# Fitting a nanobody to the antitoxin MqsA

How does one binder satisfy a surface that mixes strand backbone, greasy side chains and charges of both signs? Each wants a different partner, and burying a polar group without one carries a cost. That was the problem posed by this site on MqsA, an antitoxin from Escherichia coli.

The target sequence: MKCPVCHQGEMVSGIKDIPYTFRGRKTVLKGIHGLYCVHCEESIMNKEESDAFMAQVKAFRASVNAETVAPEFIVKVRKKLSLTQKEASEIFGGGVNAFSRYEKGNAQPHPSTIKLLRVLDKHPELLNEIR

The starting nanobody: EVQLVESGGGVVQPGGSLRLSCAASGFTIGNQDMYWYRQAAGIERELIASIDTEGSTYYVDSVKGRFTISRDNSENTMYLQMNSLRAEDTGLYYCASVIMLPYGNLIKVGIYWGQGTLVTVSS

The predicted pose of the binder on its target:
């Protein structure tokens, strides 16, 4: 099948890894099946191949979105734990002004800190295990 | 058939402003994630801003608060408003997207780039 875009290359069945960026996070989408032009960057997929491609895109987007947390949530959990911003920074790390920056929306906590805050939101008594 | 054309680049003094446009044809920009990249001399292209299909935006730290990405679906055009420009902002600015289009019973998928528009910030 001749490439419908460049008209110079053949479309060949193959598997490629495709770089993808979402909200500043980079990944390589692995094992993307399709017809690929040997001459240009054009690719053609059937519905099953396209659906698989989009599923990887959506999964990566969901993982990126799950790594962030609203400043309001951070304030809520800190207050539930009865901590000042300074105390929270000492317990969870990130430096003296970390929670001030998080709560103003000027930074995101490390993913491990986000997960810990989510656990402590549900089980605030567990703070005693980590202070 | 798919084409991205940047415009609005030029020479500006530090502290000045420019508005870049990325006019799209062959697809509807509202249906695709759209990106602005910048390439300084001797350096690889770097992502600086993006806008997804739901309108959520992203900026690298070096432009955050100074640059604003937007799009106008009625004109099929994406914009980058650049304020408080610095010498470090000098470079060739590209718009880009991953585009999926119907092709008979199949789907064309491609990464598409414009030719770039030059921004020079000089004192």
């Amino acid at each position: 099948m001749k490439c419908p875009v460049c008209h110079q290359g053949e479309m060949v069945s193959g598997i490629k890894d495709i770089p993808y960026t979402f909200r500043g996070r980079k990944t390589v989408l692995k094992g993307i099946h399709g017809l690929y032009c040997v001459h240009c960057e054009e690719s053609i997929m059937n519905k099953e191949e396209s659906d698989a491609f989009m599923a990887q895109v959506k999964a990566f987007r969901a993982s990126v979105n799950a790594e962030t947390v609203a400043p309001e949530f951070i304030v809520k959990v800190r207050k539930k734990l009865s901590l000042t911003q300074k105390e929270a920074s000492e317990i969870f790390g990130g430096g003296v002004n970390a929670f001030s920056r998080y709560e103003k929306g000027n930074a995101q906590p490390h993913p491990s800190t986000i997960k810990l805050l989510r656990v402590l939101d549900k089980h605030p008594e567990l703070l005693n295990e980590i202070r | 058939e798919v084409q991205l054309v940047e415009s609005g680049g030029g020479v500006v003094q530090p502290g000045g402003s420019l508005r870049l446009s990325c006019a799209a044809s062959g697809f509807t920009i509202g249906n695709q994630d759209m990106y602005w990249y910048r390439q300084a001399a001797g350096i690889e292209r770097e992502l600086i801003a993006s806008i997804d299909t739901e309108g959520s935006t992203y900026y690298v730290d070096s432009v955050k608060g100074r640059f604003t990405i937007s799009r106008d679906n009625s004109e099929n055009t994406m914009y980058l408003q650049m304020n408080s420009l610095r010498a470090e902002d000098t470079g060739l600015y590209y718009c880009a997207s991953v585009i999926m289009l119907p092709y008979g019973n199949l789907i064309k998928v491609g990464i598409y780039w414009g030719q770039g528009t030059l921004v020079t910030v000089s004192s």

Every structure and outcome here was computed, not measured. Each candidate was compared with the reference, meaning the best design so far. Replacements were always in the binder, whose residues are numbered sequentially rather than by an antibody scheme.

## Arginine in place of Lys108

With arginine in place of Lys108, in the CDR3 loop, the first candidate seemed in the prediction to bind about as strongly as the start. Arginine formed a salt bridge with the target's Glu42, but the start had no reliable docking arrangement for comparison. The start remained the reference.

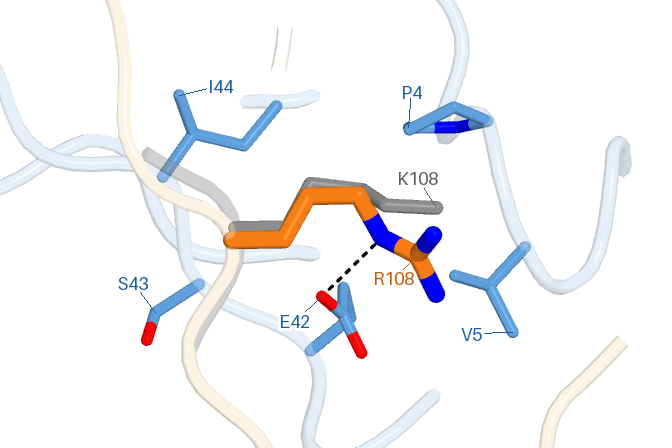
Arginine (orange) in place of Lys108 (gray), with target residues in blue, including Val5 and Glu42. The close-ups each come from a single predicted structure, whose polar contacts are dashed; only those that persist from model to model count as bonds in the text.

## Tyrosine in place of Thr53

Tyrosine in place of Thr53, in CDR2, was probably a neutral change for predicted binding. Neither version could be placed confidently on the target, leaving no contacts to interpret.

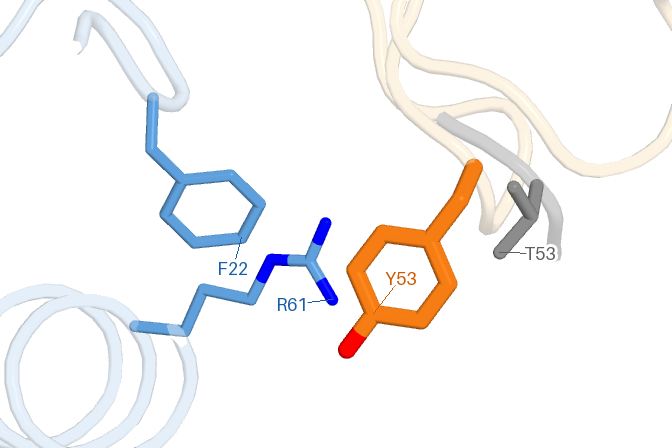
Tyrosine in place of Thr53, with the target's Phe22 and Arg61.

## Arginine in place of Ile111

The outcome of arginine in place of Ile111, in CDR3, was a large gain in predicted binding. Where the isoleucine version had no dependable pose, arginine hydrogen-bonded to the backbone of the target's Pro19 and lay against its Glu41. A long side chain with hydrogen-bond donors, which isoleucine lacks, plausibly helped anchor the loop. This candidate became the reference.

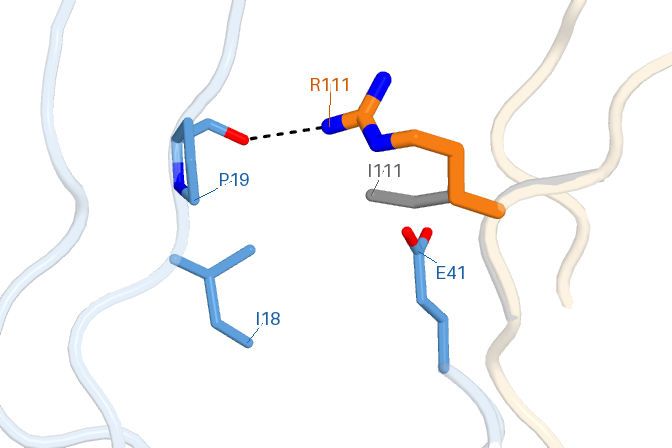
Arginine in place of Ile111, with the target's Ile18, Pro19 and Glu41.

## Leucine in place of Ile107

The candidate with leucine in place of Ile107, in CDR3, seemed as modelled to bind about as strongly as the reference, and was set aside. Both isomers touched the target's Ser50 and made a backbone-to-backbone hydrogen bond with its Met45, a bond that needs no particular side chain.

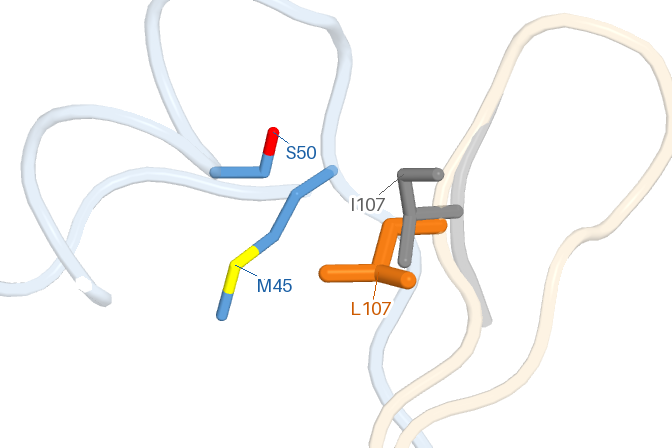
Leucine in place of Ile107, with the target's Met45 and Ser50.

## Leucine in place of Ile107, arginine in place of Lys108

Combining leucine in place of Ile107 with arginine in place of Lys108 probably gave a better binder, by prediction. Position 107 kept its contacts. Lysine had only grazed the target, whereas arginine packed against the target's Val5 and Glu42 and formed a salt bridge with the latter.

Since leucine alone had been neutral, arginine's broad charged tip was the likelier cause, although it may have needed Leu107 or Arg111 beside it. Both replacements were carried forward.

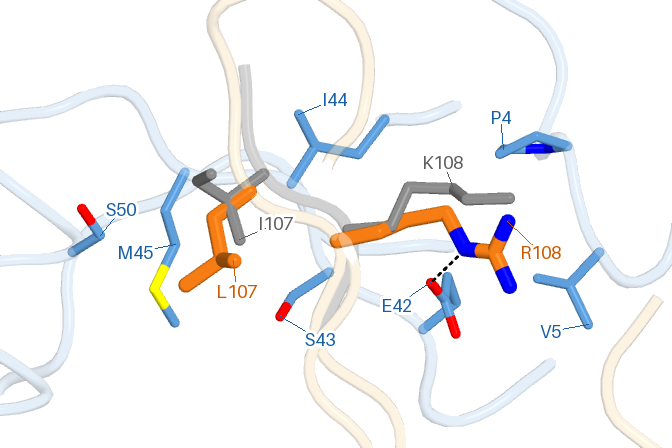
Leucine in place of Ile107 and arginine in place of Lys108, with target residues including Val5, Glu42, Met45 and Ser50.

## Tyrosine in place of Leu107

Tyrosine in place of Leu107 brought no real change in computed binding. It kept leucine's contacts and also reached the target's Lys47, while the binder's Arg108 lost its packing against the target's Glu42. Leucine stayed.

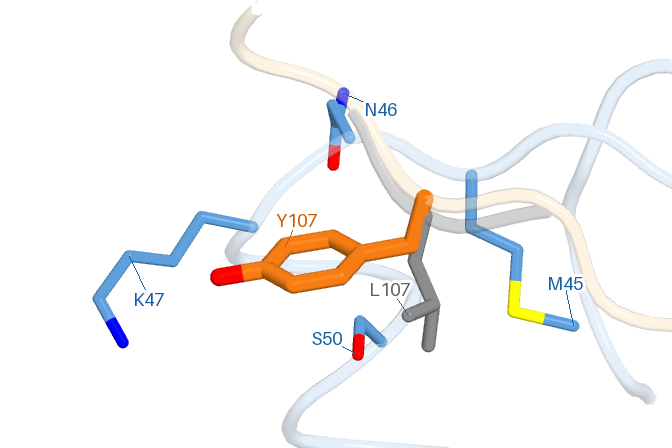
Tyrosine in place of Leu107, with the target's Met45, Asn46, Lys47 and Ser50.

## Tryptophan in place of Val109

With tryptophan in place of Val109, in CDR3, predicted binding seemed weaker than the reference's. Valine had bonded through its backbone to the target's Ser43 and rested against its Met45 and Phe53. Tryptophan kept all that and added contacts with the target's Ile18 and Ser43, but the binder's Leu106, Leu107 and Arg108 each lost a packing contact. The bulky ring may have displaced its neighbours.

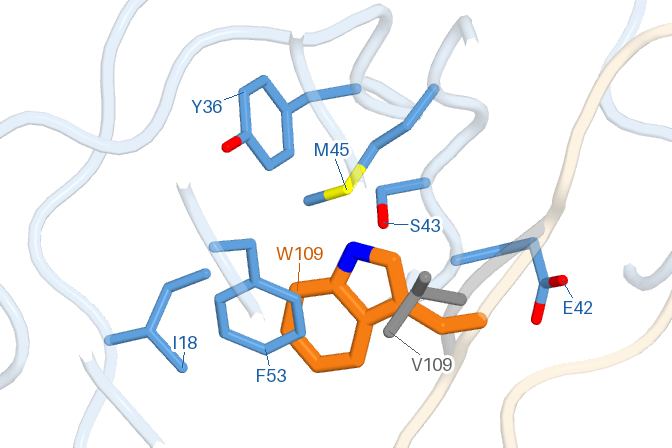
Tryptophan in place of Val109, with target residues including Ile18, Ser43, Met45 and Phe53.

## Glutamine in place of Val109

Glutamine in place of Val109 probably made a far worse binder, as modelled. The backbone bonds survived, but packing against the target's Met45 disappeared. Taken with tryptophan, this polar amide suggested a spot suited to something both compact and nonpolar. Valine stayed.

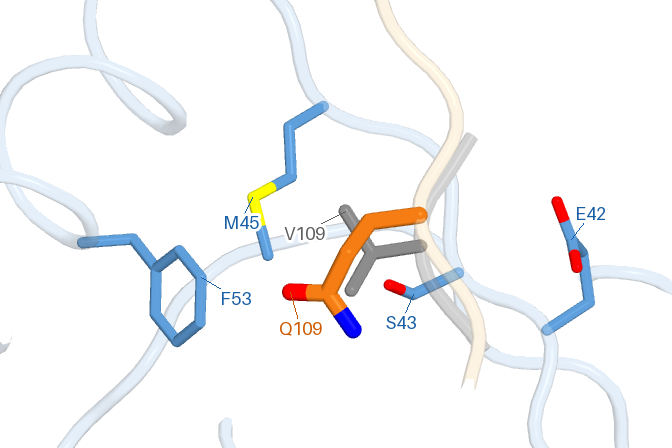
Glutamine in place of Val109, with the target's Glu42, Ser43, Met45 and Phe53.

## Serine in place of Gly30, tyrosine in place of Met100

The outcome of serine in place of Gly30 together with tyrosine in place of Met100 was a loss of predicted binding. Position 30, in CDR1, made no lasting target contact either way, and position 100, in CDR3, still touched the target's Phe53 and Met54. The contacts did not explain the loss, and neither replacement was kept.

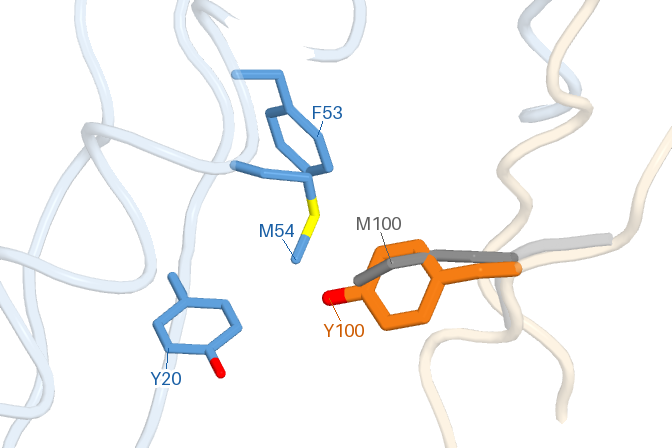
Tyrosine in place of Met100, with the target's Tyr20, Phe53 and Met54.

## Valine in place of Leu106

With valine in place of Leu106, in CDR3, the modelled candidate seemed to bind far less strongly than the reference. Both residues touched the target's Ile44, Met45 and Asn46, but the binder's Tyr103 lost its packing against the target's Met1 and Ile44. Perhaps the shorter side chain, branched close to the backbone, shifted the loop.

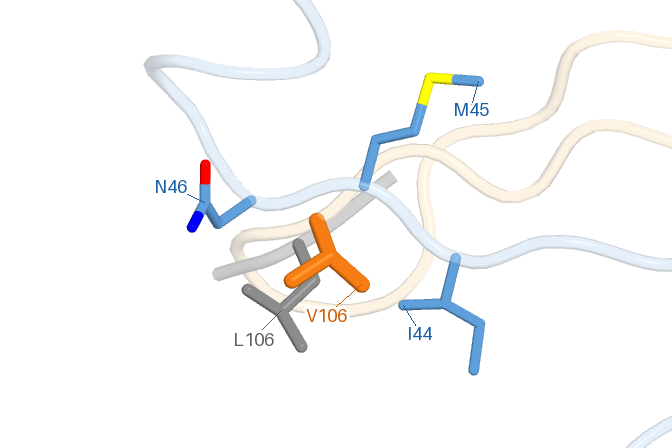
Valine in place of Leu106, with the target's Ile44, Met45 and Asn46.

## Aspartate in place of Ser56, tryptophan in place of Leu107

Aspartate in place of Ser56, in CDR2, plus tryptophan in place of Leu107 probably gave a much poorer binder, by computation. Aspartate turned serine's hydrogen bond with the target's Arg23 into a salt bridge, but the binder's Glu54 lost its own bridge to that arginine. Tryptophan retained leucine's contacts. Competing carboxylates or the large ring could have been responsible, and both replacements were dropped.

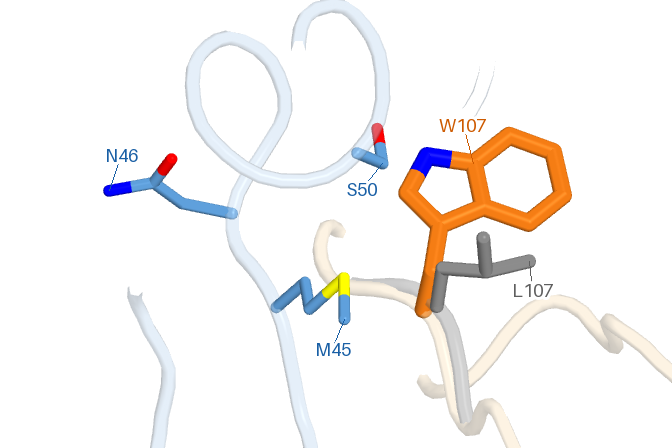
Tryptophan in place of Leu107, with the target's Met45, Asn46 and Ser50.

## Leucine in place of Val98

Leucine in place of Val98, in CDR3, produced a gain in predicted binding. Valine had made no consistent target contact, whereas leucine reached the target's Tyr20. One extra carbon apparently brought nonpolar surface within range of the aromatic residue. This candidate became the reference.

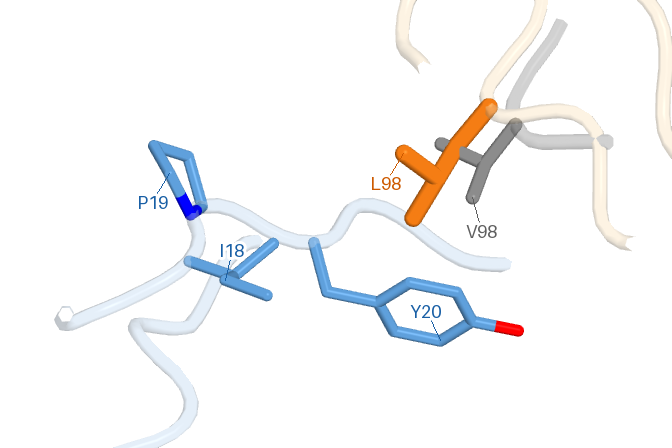
Leucine in place of Val98, with the target's Ile18, Pro19 and Tyr20.

## Methionine in place of Leu107

With methionine in place of Leu107, computed binding seemed about as strong as the reference's. Leucine by now touched the target's Ser50 and Phe53, and methionine added its Met54. As with tyrosine here, an extra contact brought no evident advantage, and leucine stayed.

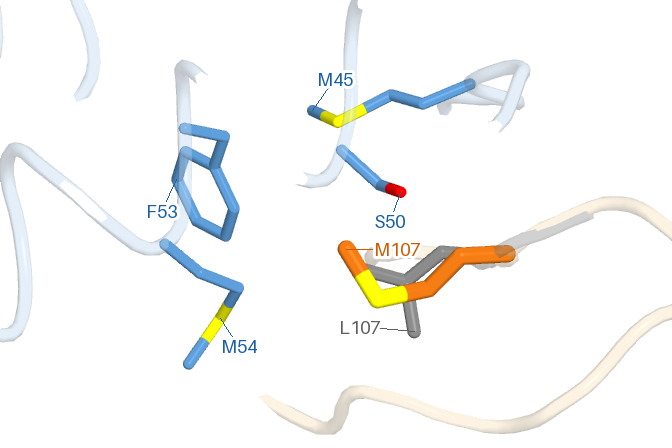
Methionine in place of Leu107, with the target's Met45, Ser50, Phe53 and Met54.

## Leucine in place of Tyr58

Leucine in place of Tyr58, in CDR2, probably made a worse binder in the prediction. Tyrosine had covered Arg23 and Gly24 in a target loop, while leucine touched only Arg23. A broad, flat ring may have fitted that surface better, and it was retained.

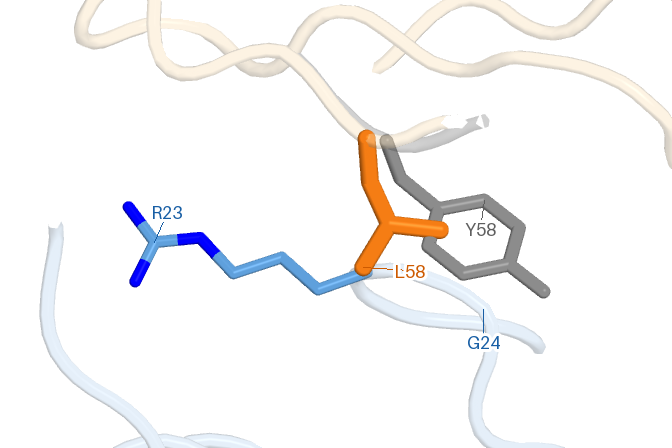
Leucine in place of Tyr58, with the target's Arg23 and Gly24.

## Tyrosine in place of Met100

The outcome of tyrosine in place of Met100, now alone, was no real change in predicted binding. Either side chain lay against the target's Phe53 and Met54, and methionine stayed. This cast suspicion on the binder's Ser30 in the earlier pair, although the reference had since changed.

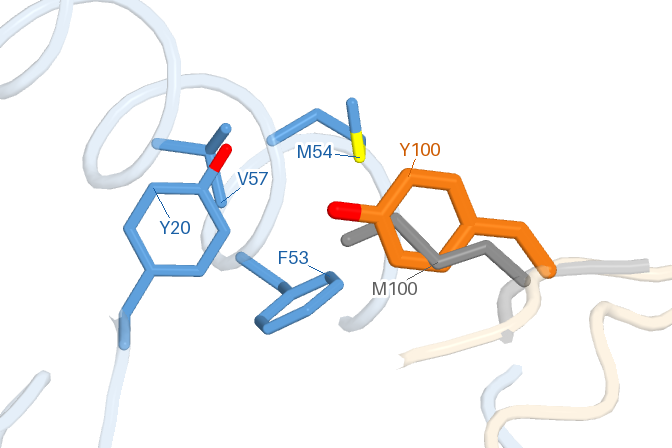
Tyrosine in place of Met100, with the target's Tyr20, Phe53, Met54 and Val57.

## Glutamine in place of Asp33, methionine in place of Asp52

With glutamine in place of Asp33, in CDR1, and methionine in place of Asp52, in CDR2, modelled binding seemed weaker than the reference's. The aspartates had formed salt bridges with the target's Arg61 and Arg23, respectively. Glutamine instead hydrogen-bonded to the target's Tyr20, methionine offered only packing, and the binder's Glu54 also lost its bridge. Lost charge pairing was a likely cause, though neither replacement was tested separately.

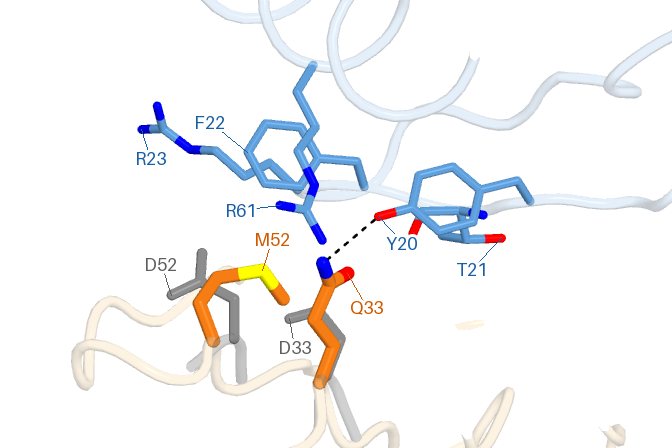
Glutamine in place of Asp33 and methionine in place of Asp52, with target residues including Tyr20, Phe22, Arg23 and Arg61.

## What MqsA asked of a binder

The best design overall carried leucine in place of both Val98 and Ile107, and arginine in place of both Lys108 and Ile111. It had a confidently modelled interface and was predicted to bind far better than the start.

Its sequence: EVQLVESGGGVVQPGGSLRLSCAASGFTIGNQDMYWYRQAAGIERELIASIDTEGSTYYVDSVKGRFTISRDNSENTMYLQMNSLRAEDTGLYYCASLIMLPYGNLLRVGRYWGQGTLVTVSS

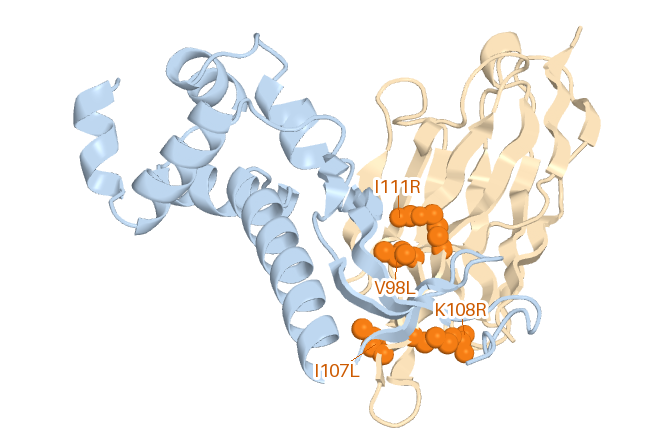
The whole final complex, with the target pale blue, the binder pale orange and side chains that differ from the start as orange spheres.

So what did the predictions favor? They favored a CDR3 whose backbone, at positions 107 and 109, paired with the target strand at Met45 and Ser43. Around that pairing they preferred leucine at 106, compact nonpolar valine at 109, and leucine at 98 to reach the target's Tyr20. Arginines at 108 and 111 served the target's Glu42 and Pro19 backbone. Binder position 107 tolerated isoleucine, leucine, methionine or tyrosine, and position 100 methionine or tyrosine.

Outside CDR3, they favored keeping the binder's acidic Asp33, Asp52 and Glu54 opposite the target's arginines, and its aromatic Tyr58 against the target loop. The things to avoid were bulk or polarity at 109, a shorter side chain at 106, and new contacts bought at the expense of existing salt bridges.